User: The target is a bacterial four helix bundle protein.

Target sequence: MNEQFFLPLFQSVDSTSLKKQRDNFYRLAIRYTVTRAQWNFLSVEEKIESNDARTRLHNTLIDSLNILARNMSKAGEPVDWRKTLGDDRKVIGDFACYVTAWLGIRQR

Starting minibinder: MTLKEQLREAIERVKDVFSLMLDSPNAKAYLKDFEDAEARLLRLGAEYKKQIGIGDISPDDMALYMEFLNVPGAIRFFKRHVLKPLL

This is the structural model for those sequences.
Amino acid sequence: MNEQFFLPLFQSVDSTSLKKQRDNFYRLAIRYTVTRAQWNFLSVEEKIESNDARTRLHNTLIDSLNILARNMSKAGEPVDWRKTLGDDRKVIGDFACYVTAWLGIRQR
Amino acid sequence: MTLKEQLREAIERVKDVFSLMLDSPNAKAYLKDFEDAEARLLRLGAEYKKQIGIGDISPDDMALYMEFLNVPGAIRFFKRHVLKPLL
């Protein structure tokens, strides 16, 4: 089964450094999906208090993808996740959910 | 089967259909199975939310519901970026 097919951005992640950066994205994706799920149970006051932390986590997740894509581009052909996934911050949230589900399939 | 067990099964069924469509030379053959799995998952998730909202929520009950909440996003991504090119 081809990782490119499951994870359309990560087909050329084959060095130790790139794998470490991809694994950092995986860790942040899991944390983000937990935070996004927990949001559904927060009071208005709790949402206000946690909004900055959630936004920071979302931005950090996007930054980790930017770093990975930049370093993949340096190592090979240009990688532009906005062309692959779409130019919308919301797509990164859905991609994180998909990555999290795919990691669960691999553990089966 | 309990509602909890049904929801776990529904989550795993969606993942199984993801795998079947990706392994198949004809993903279209699984479109009905995929649509049925999605519909069942969403119905069971809504029912499960009602159940846990009535009483004290165990950590295990919360963990399952949080796992469920990630699946609609995974389905949206799958449809747009993985399934559509297969069709």
């Amino acid at each position: 089964m081809n990782e490119q097919f499951f994870l359309p951005l990560f087909q050329s992640v084959d060095s130790t450094s790139l794998k470490k950066q991809r694994d950092n994205f995986y860790r942040l994706a899991i944390r983000y999906t937990v935070t996004r799920a927990q949001w559904n149970f927060l009071s208005v006051e709790e949402k206000i208090e946690s909004n900055d932390a959630r936004t920071r986590l979302h931005n950090t997740l996007i930054d980790s993808l930017n770093i990975l894509a930049r370093n993949m581009s340096k190592a090979g052909e240009p990688v532009d996740w906005r062309k692959t996934l779409g130019d919308d911050r919301k797509v990164i949230g859905d991609f994180a959910c998909y990555v999290t589900a795919w990691l669960g399939i691999r553990q089966r | 089967m309990t509602l909890k067990e049904q929801l776990r099964e529904a989550i795993e069924r969606v993942k199984d259909v993801f795998s079947l469509m990706l392994d198949s030379p004809n993903a279209k053959a699984y479109l009905k199975d995929f649509e049925d799995a999605e519909a069942r998952l969403l119905r069971l998730g809504a029912e499960y939310k009602k159940q846990i909202g009535i009483g004290d929520i165990s950590p295990d009950d919360m963990a399952l519901y949080m796992e469920f909440l990630n699946v609609p996003g995974a389905i949206r991504f799958f449809k747009r970026h993985v399934l559509k090119p297969l069709l």

Advisor: All structures and binding effects discussed here are predicted rather than measured.

User: Is Lys15Met + Asp16Trp + Asn70Phe a favourable change to the binder?

Advisor: No, it is predicted to be strongly unfavourable. In the starting binder's first helix, Lys15 touches target Ile105 and Asp16 forms a salt bridge with target Arg108. Asn70, in the third helix, meets target Thr33 and Cys97. With all three made hydrophobic, the design has no reliable modelled placement. Losing the charge pair may contribute, but no single mutation can be blamed. The starting design remains the template, the best so far and the base for further mutations.

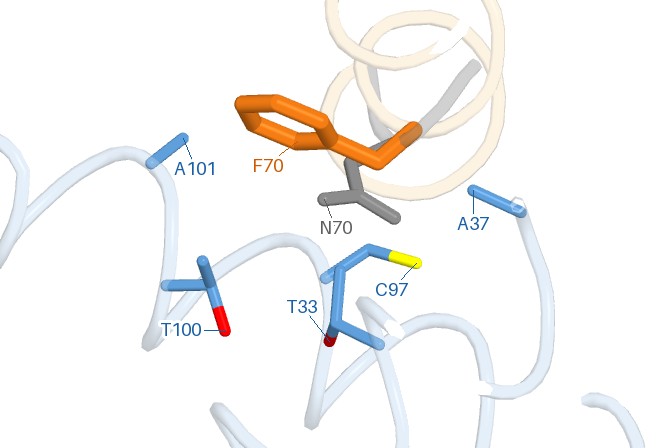
Asn70Phe, with the old side chain in gray, the new in orange, and target Thr33, Ala37, Cys97, Thr100 and Ala101 in blue. Only one of the repeated predictions is pictured each time, with dashes for its possible hydrogen bonds; the description keeps to bonds found in a majority of the models.

User: How does binding shift, if at all, with Asn70Leu + Phe78Leu?

Advisor: Predicted binding shifts sharply downward, so the template stays. Binder position 70 loses its polar amide beside target Thr33 and Cys97, and position 78, in the same helix, loses the ring that lies against target Tyr98. Either loss could matter, but there is no dependable pose from which to judge.

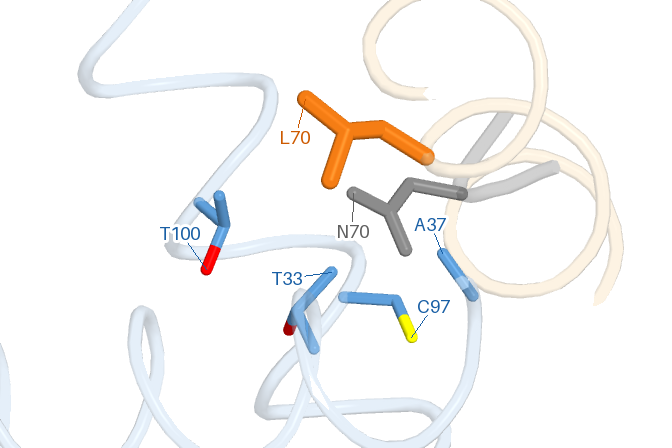
Asn70Leu beside target Thr33, Ala37, Cys97 and Thr100.

User: Does the Lys15Leu + Met62Lys design lose affinity?

Advisor: No, it gains predicted affinity and becomes the template. Leu15 keeps the contact with target Ile105 and adds Ala101, a nonpolar patch that plausibly suits leucine better than lysine. Lys62, in the third helix, rests against target Phe41 as methionine does. The gain belongs to the pair, and comes although binder Leu22 leaves target Phe5 and binder His81 loses its hydrogen bond to the backbone of target Leu85.

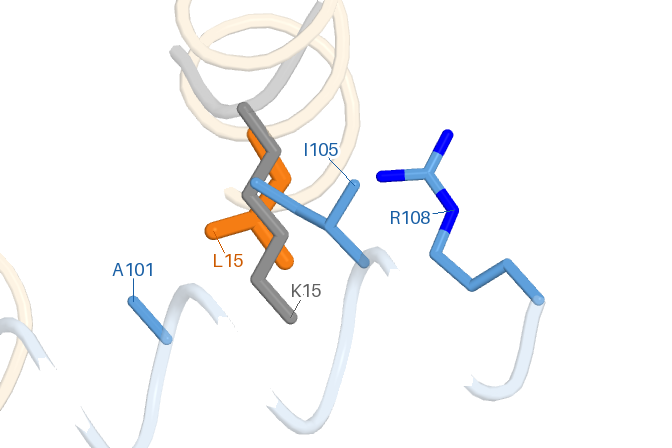
Lys15Leu with target Ala101, Ile105 and Arg108.

User: Would Lys62Ile + Gly73Tyr + Phe77Arg favour binding?

Advisor: No, the prediction is far worse, with no trustworthy pose, and the mutations are dropped. In the template, Lys62 meets target Phe41, Gly73 grazes target Arg36, Asp94 and Cys97, and Phe77 nestles among target Leu85, Asp94, Phe95 and Tyr98. Arginine would bring charge into that largely hydrophobic site, and tyrosine may not fit where glycine sits, though these effects are not separated.

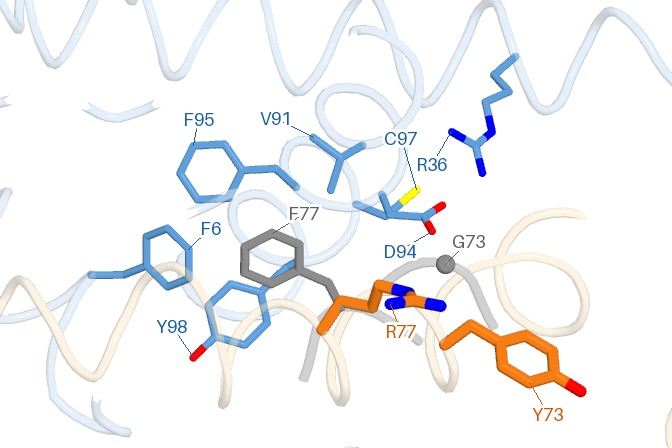
Phe77Arg and Gly73Tyr laid onto the template's pose, near target Arg36, Asp94, Phe95, Cys97 and Tyr98.

User: What does His81Phe do to binding?

Advisor: Predicted binding hardly shifts, so the template keeps histidine. Late in the binder's third helix, His81 touches target Leu85, while Phe81 also reaches target Val91. The added hydrophobic contact brings no clear benefit by itself.

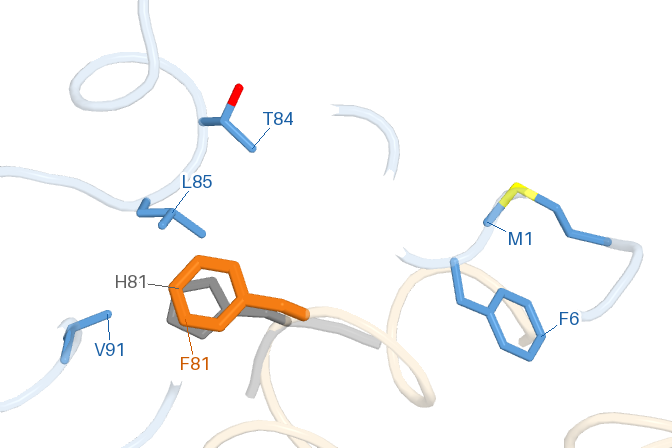
His81Phe with target Phe6, Thr84, Leu85 and Val91.

User: Is affinity lost with Arg76Val + Leu86His?

Advisor: Yes, much of the predicted affinity is lost, and the template stands. Binder Arg76 forms a salt bridge with target Asp94, despite the like charge of target Arg36 nearby, whereas valine only brushes Asp94. Near the binder's end, His86 reaches target Phe5, where leucine has no lasting contact. Binder Leu22 and Val82 also pick up target Met1 and Phe5, respectively. The missing salt bridge is the likelier cause, although neither mutation is tested alone.

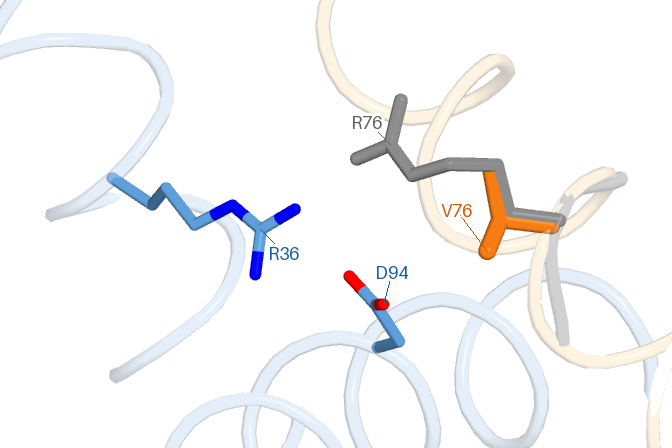
Arg76Val beside target Arg36 and Asp94.

User: Is Phe18Met a favourable mutation?

Advisor: It is predicted to be neutral and is not adopted. In the template's first helix, Phe18 leans on target Ile105, while the more flexible methionine meets target Tyr98 instead. One hydrophobic contact seems to stand in for another.

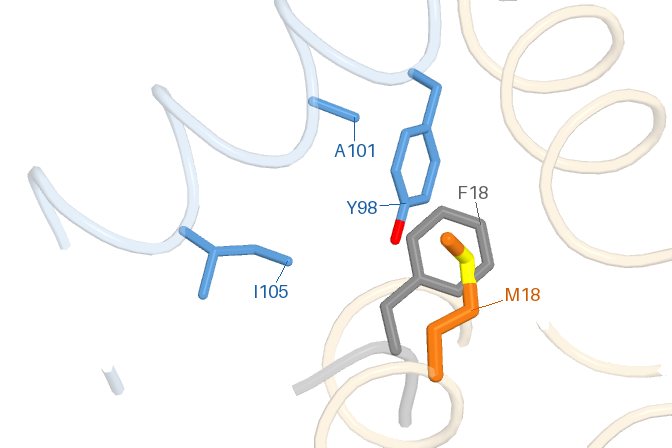
Phe18Met with target Tyr98, Ala101 and Ile105.

User: Which way, if any, does binding move with Tyr65Leu + Asn70Trp + Val82Phe?

Advisor: It moves downward in the prediction, so the template is unchanged. Leu65 retains tyrosine's contact with target Phe41. Trp70 spreads beyond target Thr33 and Cys97 to Ala37, Thr100 and Ala101, and Phe82 adds target Phe5 and Pro8 to Tyr98. New hydrogen bonds appear elsewhere too. These contacts do not explain the decline, a reminder that touching more of the target need not mean fitting it better.

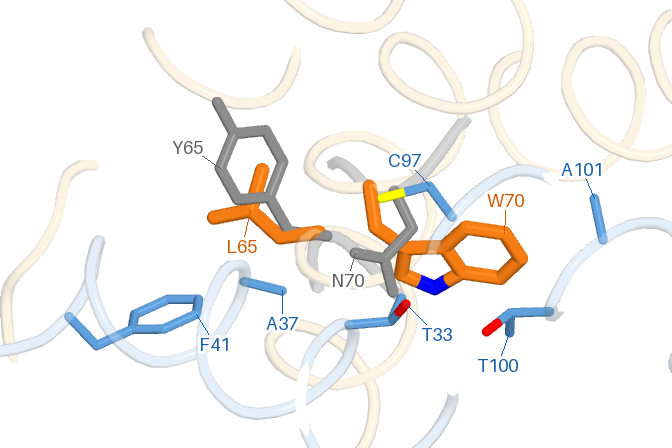
Asn70Trp and Tyr65Leu with target Thr33, Ala37, Phe41, Cys97, Thr100 and Ala101.

User: Does Phe18Met + Asn70Thr + His81Phe cost affinity?

Advisor: No, predicted affinity rises, and this design becomes the template. Met18 trades target Ile105 for Tyr98, Phe81 adds target Val91 to Leu85, and Thr70 keeps target Thr33 but leaves Cys97. Binder Glu12 also loses its salt bridge with target Arg108. Since Phe18Met and His81Phe are each neutral alone, either the compact threonine or the combination probably supplies the gain. The contacts do not settle which.

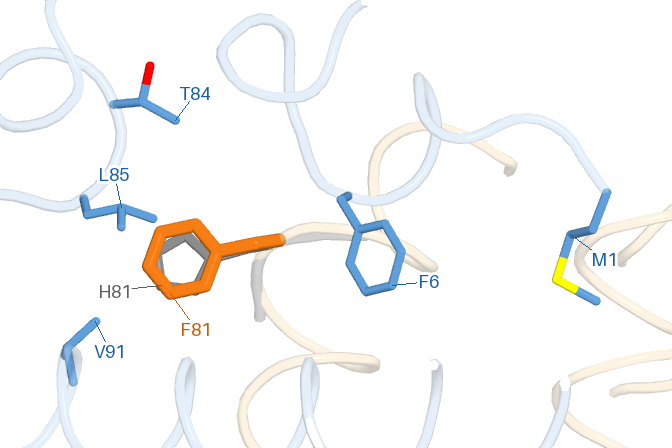
His81Phe near target Met1, Phe6, Thr84, Leu85 and Val91.

User: Could you say whether Val82Met is favourable?

Advisor: It is computed to be neither favourable nor harmful, so valine stays. Binder Val82 touches target Tyr98, and the longer methionine extends to target Phe6 and Pro8 as well. That extra reach apparently adds little.

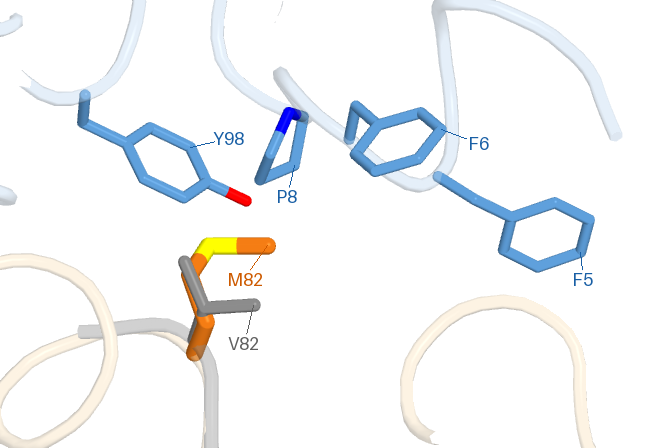
Val82Met with target Phe5, Phe6, Pro8 and Tyr98.

User: How does binding respond to Pro72Ala?

Advisor: Predicted binding shifts upward, and Ala72 joins the template. Neither proline nor alanine makes a persistent target contact here. However, the position lies within the binder's third helix, and proline lacks the amide hydrogen used in helical hydrogen bonding, so alanine may let the helix settle better. In keeping with that, binder Met66 gains contact with target Val34, binder Thr70 with target Thr100, and binder Phe81 with target Phe6.

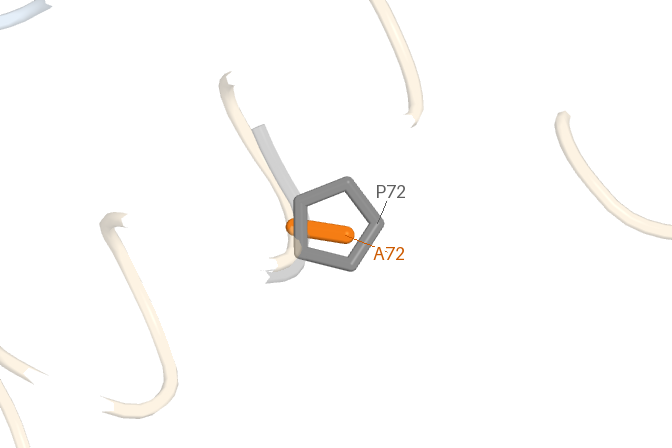
Pro72Ala, with no target residue close enough to be drawn.

User: Does the Lys62Arg + Phe78Tyr + Phe81His design lose affinity?

Advisor: No, predicted affinity is roughly preserved, and the template stays. Two swaps are conservative: Arg62 still meets target Phe41, and Tyr78 still meets target Tyr98. His81 keeps target Phe6 but gives up Thr84, Leu85 and Val91, while binder Val82 leaves target Tyr98. Those contacts seem dispensable here, unless the other mutations compensate.

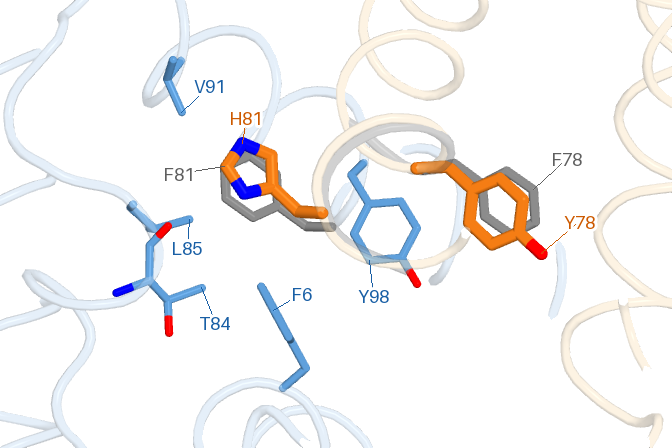
Phe81His and Phe78Tyr with target Phe6, Thr84, Leu85, Val91 and Tyr98.

User: Is Pro85Asn favourable for binding?

Advisor: It is neutral in the prediction and is not carried forward. At the end of the binder's third helix, Pro85 only skims target Glu3, and asparagine only skims target Met1. A proline so near the end of a helix may do little harm.

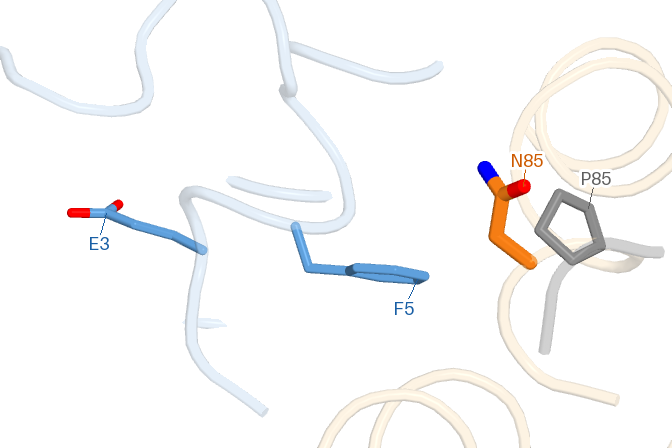
Pro85Asn near target Glu3 and Phe5.

User: How does binding shift, if at all, with Leu15Lys + Ala74Arg?

Advisor: It is predicted to shift downward, leaving the template as it is. Leu15 touches target Ile105, but the restored lysine finds no stable partner. Ala74 sits against target Cys97 and Tyr98, and arginine also reaches Ala101. Meanwhile, binder Asp16 loses its salt bridge with target Arg108, and binder Met18 and Met66 part from target Tyr98 and Val34. The long arginine may wedge the surfaces apart, though losing leucine could also account for the decline.

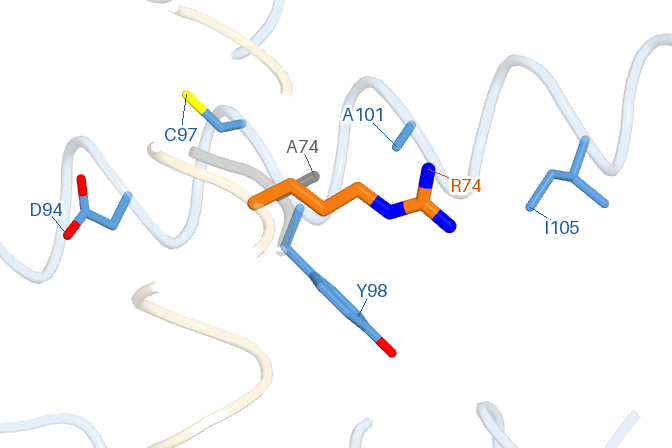
Ala74Arg among target Asp94, Cys97, Tyr98, Ala101 and Ile105.

User: Is any affinity lost with Phe81Asn?

Advisor: No, computed affinity is about the same, and the template keeps Phe81. Its ring contacts target Phe6, Thr84, Leu85 and Val91, whereas asparagine hydrogen bonds to the Leu85 backbone. The pose also moves: binder Leu15 and Asp16 switch from target Ile105 and Arg108 to Arg106, binder Met18 gains target Trp102, and binder Phe77 loses target Phe6. The new arrangement appears to offset the lost packing.

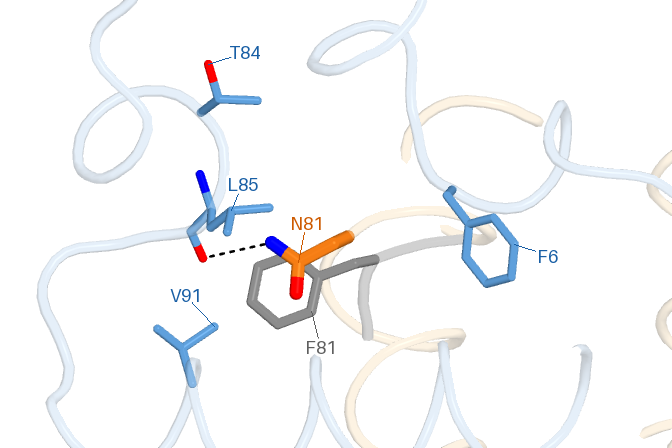
Phe81Asn with target Phe6, Thr84, Leu85 and Val91.

User: Would Ser19Trp + Ala74Leu + Phe77Ile be a favourable change?

Advisor: No, it is predicted to be highly unfavourable and is discarded, as no convincing complex emerges. In the template, Ser19 grazes target Ile105, Ala74 lies against target Cys97 and Tyr98, and Phe77 sits among target Phe6, Leu85, Asp94, Phe95 and Tyr98. Enlarging two small residues while removing the ring plausibly spoils the fit, even though all the replacements are hydrophobic.

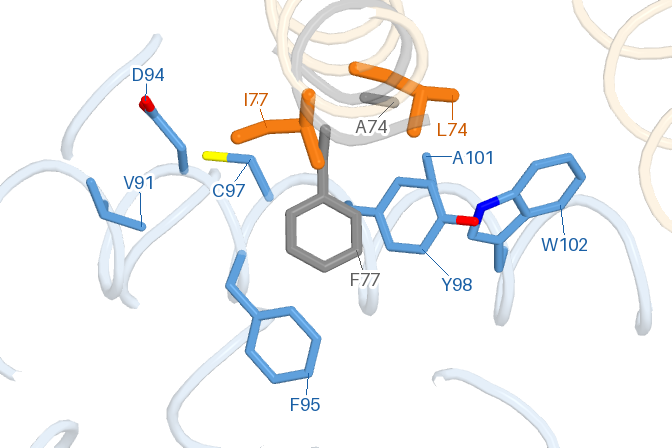
Phe77Ile and Ala74Leu with target Val91, Asp94, Phe95, Cys97, Tyr98 and Trp102.

User: What happens to binding with Arg8Glu + Ile57Val + Pro85Tyr?

Advisor: Predicted binding stays about level, so the template is retained. Position 8, in the binder's first helix, has no regular target contact with either charge. Loop residue 57 touches target Phe41 as isoleucine or valine. Tyr85 rests on target Asn2, replacing proline's glancing contact with target Glu3. These mutations are probably too peripheral or too mild to matter.

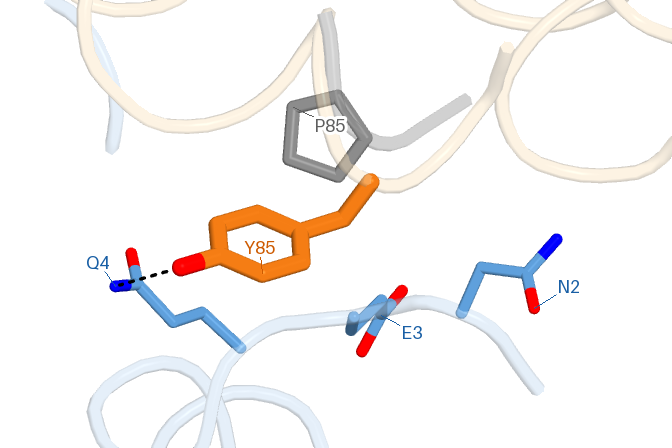
Pro85Tyr near target Asn2, Glu3 and Gln4.

User: Which design is best overall?

Advisor: The design carrying Lys15Leu + Phe18Met + Met62Lys + Asn70Thr + Pro72Ala + His81Phe is predicted to bind far better than the start, with a confidently modelled interface.

Its sequence: MTLKEQLREAIERVLDVMSLMLDSPNAKAYLKDFEDAEARLLRLGAEYKKQIGIGDISPDDKALYMEFLTVAGAIRFFKRFVLKPLL

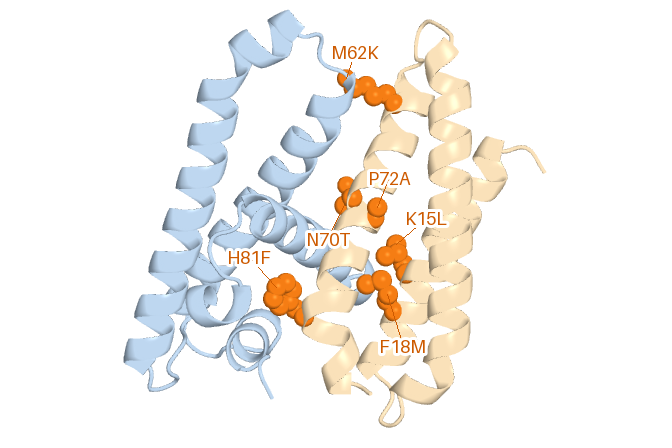
The whole final complex, with the target pale blue, the binder pale orange and side chains that differ from the start as orange spheres.

User: What does this target want from a binder?

Advisor: The predictions favour an interface carried mainly by the binder's third helix, with alanine rather than proline at 72. They favour aromatic Phe77 among target Leu85, Phe95 and Tyr98, phenylalanine or tyrosine at binder position 78, and Arg76 paired with target Asp94. Compact Thr70 and Ala74 appear to suit the surface around target Cys97. These preferences, apart from Ala72, are inferred from mutations made in groups.

On the first helix, the favoured design sets hydrophobic Leu15 and Met18 against target Ile105 and Tyr98, and acidic Asp16 and Asp23 opposite target Arg108 and Arg106. Binder Ile57, Lys62, Tyr65 and Met66 gather around target Phe41. Binder positions 18, 81, 82 and 85 tolerate the single mutations tried.

The predictions argue against combinations that remove the binder's Phe77 ring or its Asp16 or Arg76 salt bridges, or that put large side chains at 70, 73 or 74. They appear to favour close fit and paired charges over extra bulk.